Target, a DUF3168 domain-containing protein: MVDERVHRDVIVGLLTAAGLVDSAAKPIVFDYGNVPGADGNAGTLPPIHLLLTVERRAAGVFRAGRAGVSGWRITLRGVGRTVDEARWALNKATGALDEQNLLIGGKTSTPVTFNISQAISKDDGRFSGLVAWTYAL

Starting antibody Fv (heavy chain H:, light chain L:, each numbered sequentially): VH: EVQLQQSGAELVKPGASVKLSCKASGYTFTNYSMHWVKQRPGRGLEWIGRINPDDGDTKYNLKFKSKATLTVDKPSSTAYMQLSSLTSEDSAVYYCARKHIVADDAMDYWGQGTTLTVSS VL: QAVVTQESALTTSPGETVTLTCRSSTGALGDEYSVNWVQEKPRHLFTGLIGGDGKRVPGVPARFSGSLIGNKAALTITGAQTEDEAIYFCALVNLSYAVFGGGTKLTVL

In silico complex, binder last:
Amino acid sequence: MVDERVHRDVIVGLLTAAGLVDSAAKPIVFDYGNVPGADGNAGTLPPIHLLLTVERRAAGVFRAGRAGVSGWRITLRGVGRTVDEARWALNKATGALDEQNLLIGGKTSTPVTFNISQAISKDDGRFSGLVAWTYAL
Amino acid sequence: EVQLQQSGAELVKPGASVKLSCKASGYTFTNYSMHWVKQRPGRGLEWIGRINPDDGDTKYNLKFKSKATLTVDKPSSTAYMQLSSLTSEDSAVYYCARKHIVADDAMDYWGQGTTLTVSS
Amino acid sequence: QAVVTQESALTTSPGETVTLTCRSSTGALGDEYSVNWVQEKPRHLFTGLIGGDGKRVPGVPARFSGSLIGNKAALTITGAQTEDEAIYFCALVNLSYAVFGGGTKLTVL
């Protein structure tokens, strides 16, 4: 059983390669335990960023048709100071993930497939939206 | 070393069009927006617009929406600005400047400027 | 649309501390925009000094610092030098829009 942290690291790698990095080439994609400036974490949260969750889910039957295969969900919340900034982050992430086959622990996933989205709206003085995808591994 | 090398000075007649270039080197071209700025003596700096080379997305100052067209050529790492229907009001020095798309850091590098003179 | 106001001119002496200010008509500096400082030296030499994160661009002397409170940004030069004589622009930048202040001509006598 491959640890969800390995899934996360692969996904962050794809997002990083797509240009979701700061000027020092560090990721602007964070899981909730690693948000800069929160919960004792060092650094400052960049104004444009993505919040990532990777979680095991009940598999869709036709997507998980092999024994030992689990369903997975990628959830990204894109944040910016304007609609354009949040949209940019989510569009880059979509381009990096949509219909990709992930290589995780020597196994190849089903294609990362769109699941659901929430339109960009203003919340707590910032604009954010959400996109989620599913895959089986 | 980061460099933004702009095309040479232009002398053109009213009503013509001109295409100015800004060749980038020393960094990942698609990670930075390219901004274009107009300077006339005593008038400060006017933002014309920006282009994101990664997807070609543009934003314009409404004042320049019908005047300027921004494009890029990714293989040559070159940004272009076409100015149309030139008048004497378009005589200025034009700069390109980069800004990282996501980082909250500076517009750190600027081109040397291109002087445009519109004269009958 | 935001109007960005700066002092038109300031005079200082070598070794003195001087502060340049930048104000927005809308009062929405750090929340909506990355606040940038840019230096213009003679013959159209533009360089970035400080970005919205408050950090100096690599190579900018430590005597330059930036601050942001509400609708006011400030650039402080602690111990001004004669080579600091220049025009200083603040810029408000995001992916949707940018606007420059009118620029402050700093004279160092």

All structures and outcomes here reflect a model's view of the interface, with nothing measured in a laboratory.

## Candidate 1

What happens when H:D54E lengthens an acidic side chain in CDR-H2?

Prediction: Computed binding goes down, so H:D54 stays. The aspartate forms a salt bridge with target K92 and a hydrogen bond to target W88. Glutamate keeps the bridge and rests against K92 but loses the hydrogen bond, suggesting that the shorter acid is better placed to serve both partners.

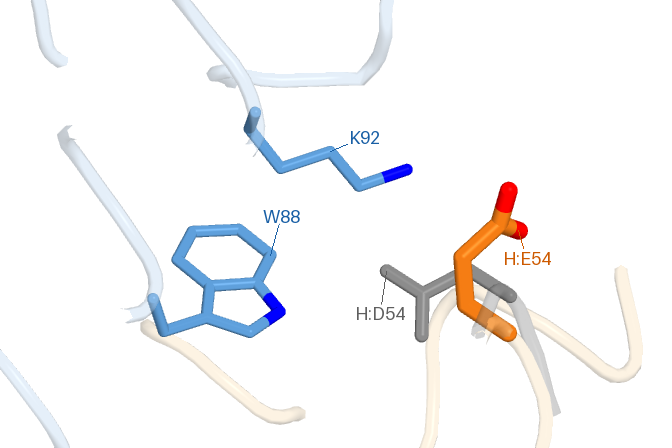
H:D54E beside target W88 and K92, with the old side chain in gray, the new one in orange and target residues in blue. These views use one predicted model apiece and draw its polar contacts as dashes; only those that persist from model to model count as bonds in the text.

## Candidate 2

How does the design respond to H:Y32D in CDR-H1, L:Y33W in CDR-L1 and L:S96A in CDR-L3?

Prediction: It is far less likely to bind, by the model, and the edits are dropped. H:Y32 and L:Y33 only graze target S23 and R81, respectively, while L:S96 hydrogen-bonds to target T82 and D84. Losing that hydroxyl is a plausible cost, but the candidate cannot be placed reliably, and any of the edits could be responsible.

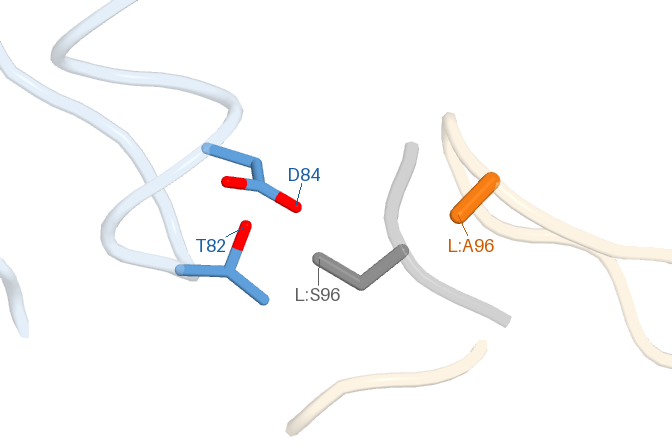
L:S96A with target T82 and D84.

## Candidate 3

What follows from combining H:D54N in CDR-H2 with H:V102A and H:D104V in CDR-H3?

Prediction: Predicted affinity falls sharply, and the starting design stands. In that design, H:D54 and H:D104 pair with target K92 and R81, and H:V102 nestles against target I28, I48 and W88. The candidate has no dependable pose. Removing both negative charges may explain this, though their effect cannot be separated from that of trimming the valine.

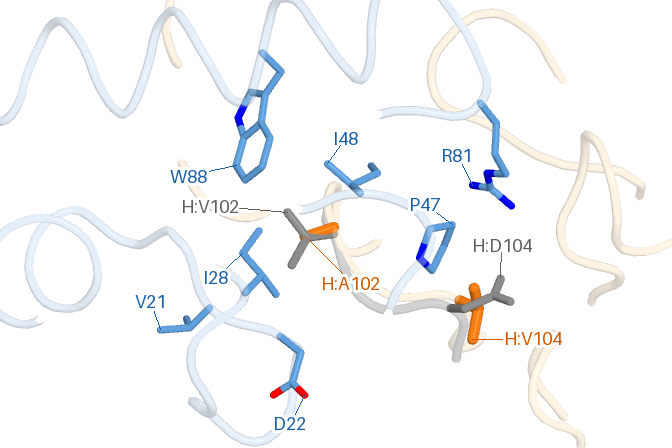
H:V102A and H:D104V among target I28, P47, I48, R81 and W88.

## Candidate 4

Suppose the light chain takes L:D31H in CDR-L1 with L:N94I and L:L95M in CDR-L3. What changes?

Prediction: Predicted binding is much weaker, so none is kept. Beforehand, L:D31 brushes target R81, L:N94 lies against target T82, and L:L95 packs against target E85 and W88, its backbone hydrogen-bonding to E85. Replacing a polar amide and a branched leucine could upset the fit of CDR-L3, but the new arrangement is too uncertain to tell.

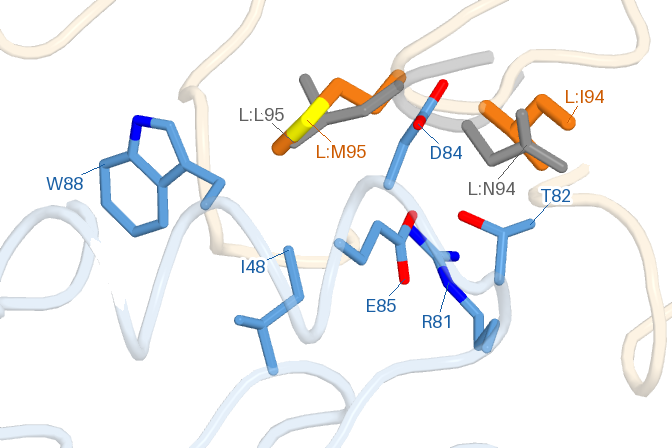
L:L95M and L:N94I near target T82, E85 and W88.

## Candidate 5

Does H:N31Q, a longer amide in CDR-H1, make a difference?

Prediction: The edit is predicted to be neutral and is not adopted. Asparagine skims target G19, and glutamine skims both G19 and V21. Such faint contacts probably contribute little.

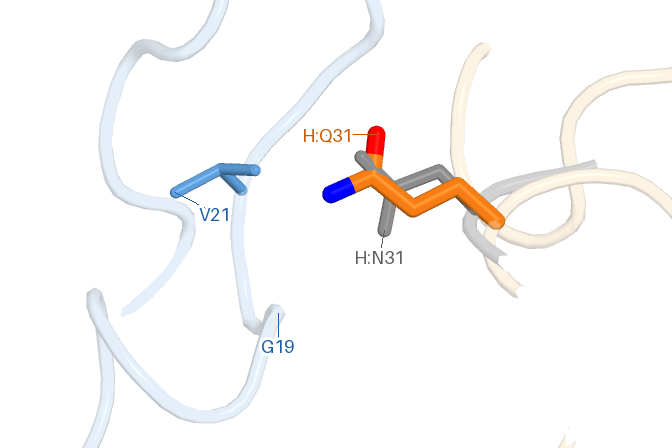
H:N31Q beside target G19 and V21.

## Candidate 6

What if H:N31Q comes with H:A103S in CDR-H3 and L:S96T in CDR-L3?

Prediction: Predicted affinity rises, making this the best design so far. Where H:A103 only grazes target D22 and S23, serine hydrogen-bonds to both the backbone and side chain of S23. L:T96 preserves the hydrogen bonds to target T82 and D84 and, with its extra methyl group, also packs against T82. H:Q31 just reaches target V21. Since H:N31Q alone is neutral, the other two edits are the likelier contributors, though neither is isolated.

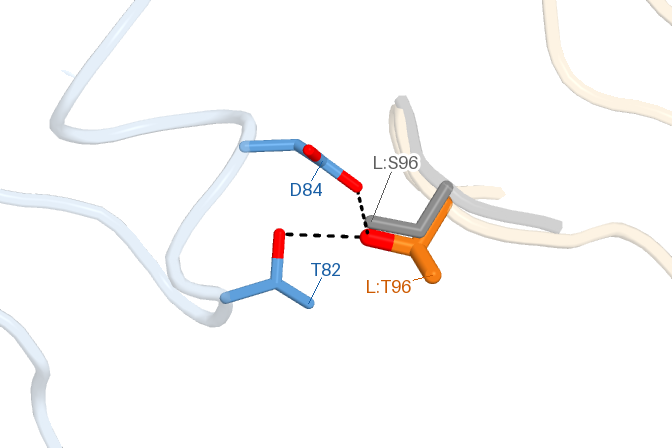
L:S96T with target T82 and D84.

## Candidate 7

On this new background, how do H:H100T in CDR-H3 and L:L95Y in CDR-L3 fare?

Prediction: The pair is predicted to be strongly deleterious and is discarded. H:H100 lies against target D22 and S23, and L:L95 against target E85 and W88. Threonine may be too short for the first site, or tyrosine too bulky for the second. Without a trustworthy pose, both remain guesses.

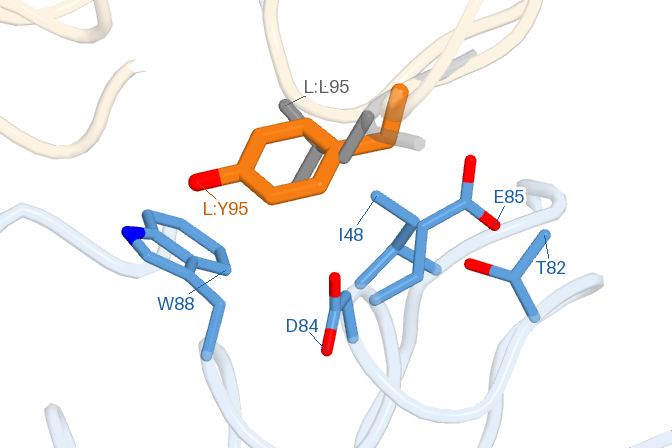
L:L95Y among target I48, T82, D84, E85 and W88.

## Candidate 8

What comes of H:S103K in CDR-H3, L:Y33F in CDR-L1 and L:V93I in CDR-L3?

Prediction: Computed binding drops steeply, leaving the best design so far unchanged. L:Y33 and L:V93 have only glancing contact with target R81, whereas H:S103 hydrogen-bonds to target S23. A long, charged lysine seems a poor substitute for that small hydroxyl, but the model settles on no clear complex, and the light-chain edits may share the blame.

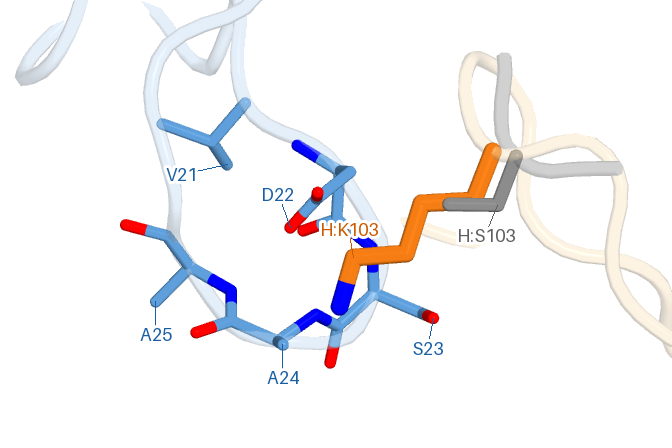
H:S103K laid onto the earlier design's pose, beside target V21, D22, S23, A24 and A25.

## Candidate 9

What does a negative charge do in CDR-H3, introduced by H:I101D?

Prediction: Predicted binding is weaker, so isoleucine remains. H:I101 packs against target W88, while aspartate merely brushes target I48. Elsewhere, H:D55 gains a salt bridge to target K92, but H:K59 loses its bridge to target D84, and L:T96 its hydrogen bonds to target T82 and D84. The broad tryptophan ring appears to favor a nonpolar partner here.

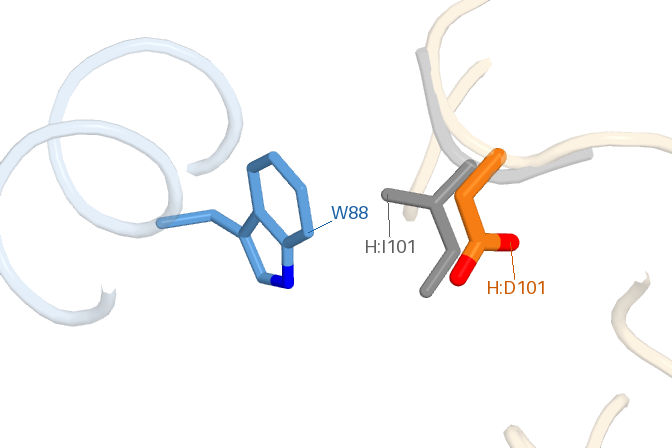
H:I101D beside target W88.

## Candidate 10

How does the interface respond to H:S103Y alone, in CDR-H3?

Prediction: By the model, the candidate is much less likely to bind, and serine is retained. No convincing pose emerges to show what becomes of the hydrogen bonds to target S23. Tyrosine also has a hydroxyl, but carries it at the end of a large ring, which probably does not fit so close to this target loop.

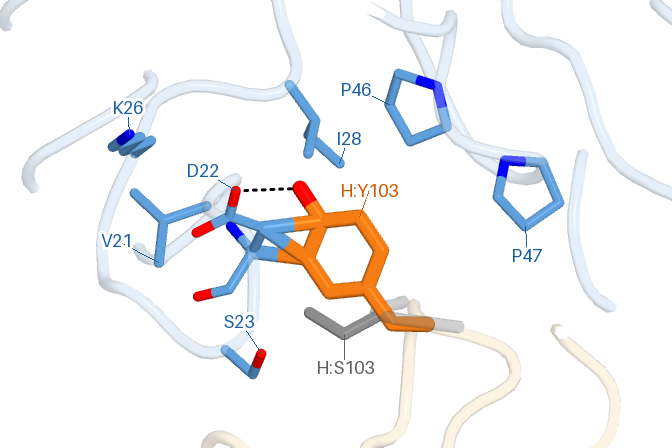
H:S103Y among target D22, S23, K26, I28, P46 and P47.

## Candidate 11

What is the effect of two smaller side chains, H:V102A in CDR-H3 and L:Y97S in CDR-L3?

Prediction: Computed binding goes up, and both edits carry forward. Alanine keeps valine's contact with target W88 but gives up I28 and I48. Neither L:Y97 nor L:S97 touches the target consistently.

Elsewhere, H:H100 gains a hydrogen bond to the backbone of target D22, while L:E32 and L:T96 settle against target T82 and D84, respectively. H:K59 loses its salt bridge to D84, and H:S103 its hydrogen bonds to target S23. These mixed changes do not explain the gain, and neither edit can claim it alone. Still, H:V102A also appears in candidate 3, so a poor combination need not condemn each of its members.

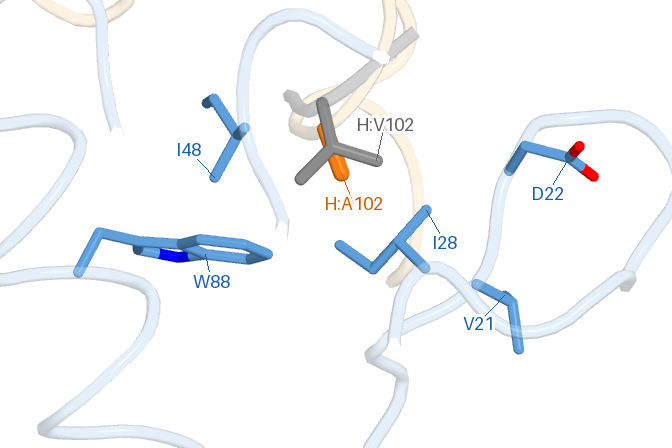
H:V102A with target V21, D22, I28, I48 and W88.

## Candidate 12

What happens when L:D31P puts a proline into CDR-L1?

Prediction: Predicted affinity falls, and the edit is set aside. Both residues lightly touch target R81, and proline also grazes target G125, so the contacts offer little explanation. Proline may constrain the loop unfavorably, or the negative charge near R81 may be missed.

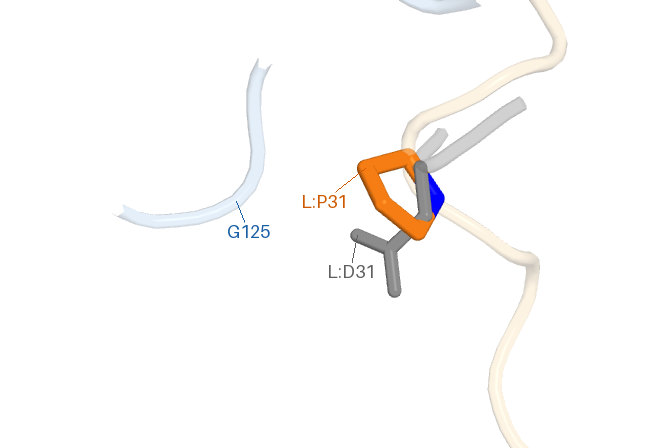
L:D31P beside target G125.

## Candidate 13

Where do H:H100Y in CDR-H3 and the reversion L:T96S in CDR-L3 leave the design?

Prediction: Predicted binding is about the same, and neither edit is taken up. Tyrosine keeps histidine's contacts with target D22 and S23, adding packing against V21 and a hydrogen bond to its backbone. L:T96 here rests against target D84, whereas serine hydrogen-bonds to T82 and D84 and packs against T82.

H:Q31 also gains a hydrogen bond to the backbone of target G19. However, L:E32 loses contact with T82, and H:D57 comes close to the similarly charged D84. The gains and costs may simply cancel.

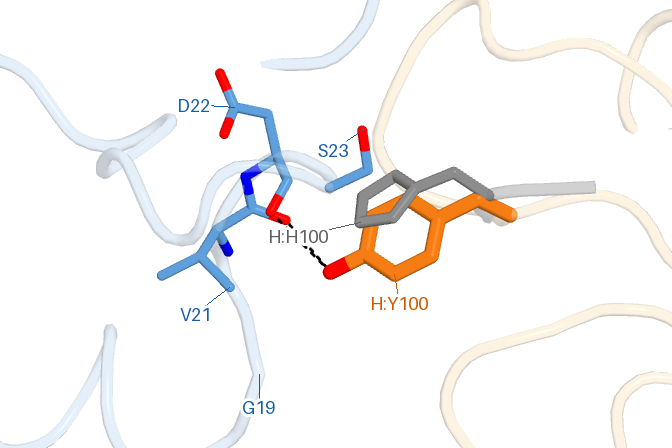
H:H100Y with target G19, V21, D22 and S23.

## Candidate 14

What does H:N52L, a polar-to-nonpolar edit in CDR-H2, do?

Prediction: It is predicted to be beneficial and is kept. Asparagine has no lasting target contact, and leucine just reaches target W88. Meanwhile, H:K59 regains its salt bridge to target D84, H:A102 meets target I28, and H:S103 again hydrogen-bonds to the backbone of target S23. The packing of L:E32 against target T82 and of L:T96 against D84 is lost. With so little direct contact, leucine may act by helping the loops settle around W88.

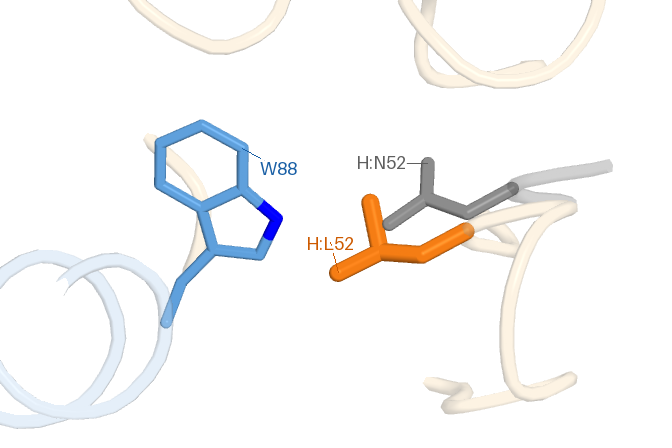
H:N52L beside target W88.

## The resulting design

Candidate 14 is the best overall, with far stronger predicted binding than the start. It carries H:N31Q, H:N52L, H:V102A, H:A103S, L:S96T and L:Y97S.

Its sequence: VH: EVQLQQSGAELVKPGASVKLSCKASGYTFTQYSMHWVKQRPGRGLEWIGRILPDDGDTKYNLKFKSKATLTVDKPSSTAYMQLSSLTSEDSAVYYCARKHIASDDAMDYWGQGTTLTVSS VL: QAVVTQESALTTSPGETVTLTCRSSTGALGDEYSVNWVQEKPRHLFTGLIGGDGKRVPGVPARFSGSLIGNKAALTITGAQTEDEAIYFCALVNLTSAVFGGGTKLTVL

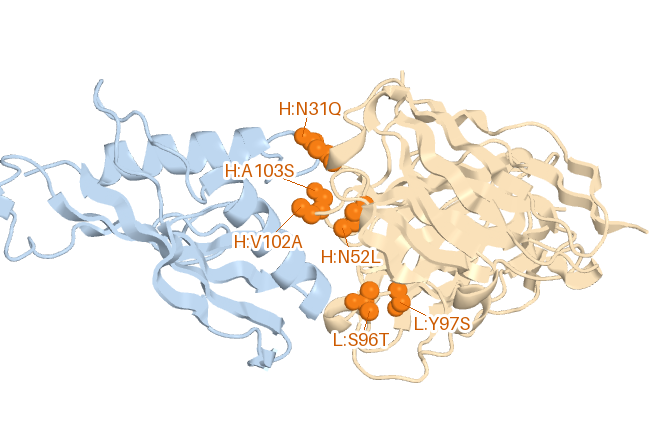
The whole final complex, with the target in pale blue, the binder in pale orange and side chains that differ from the start as orange spheres.

## What does this target want?

The predictions favor a nonpolar center around target W88, built from H:I101, H:A102 and L:L95, with H:L52 at its edge. Complementary charges surround it: H:D54 meets target K92, H:D104 meets target R81, and H:K59 meets target D84.

Small hydroxyl-bearing residues suit the polar sites, with L:T96 at target T82 and D84 and H:S103 at target S23. H:H100 and H:D105 add hydrogen bonds to that same S23 loop.

The predictions disfavor lengthening H:D54, making H:I101 acidic, putting a bulky residue in place of H:S103, or replacing L:D31 with proline. Combinations that alter L:L95 or remove both the H:D54 and H:D104 charges also fare poorly in the model, though the individual causes remain unresolved.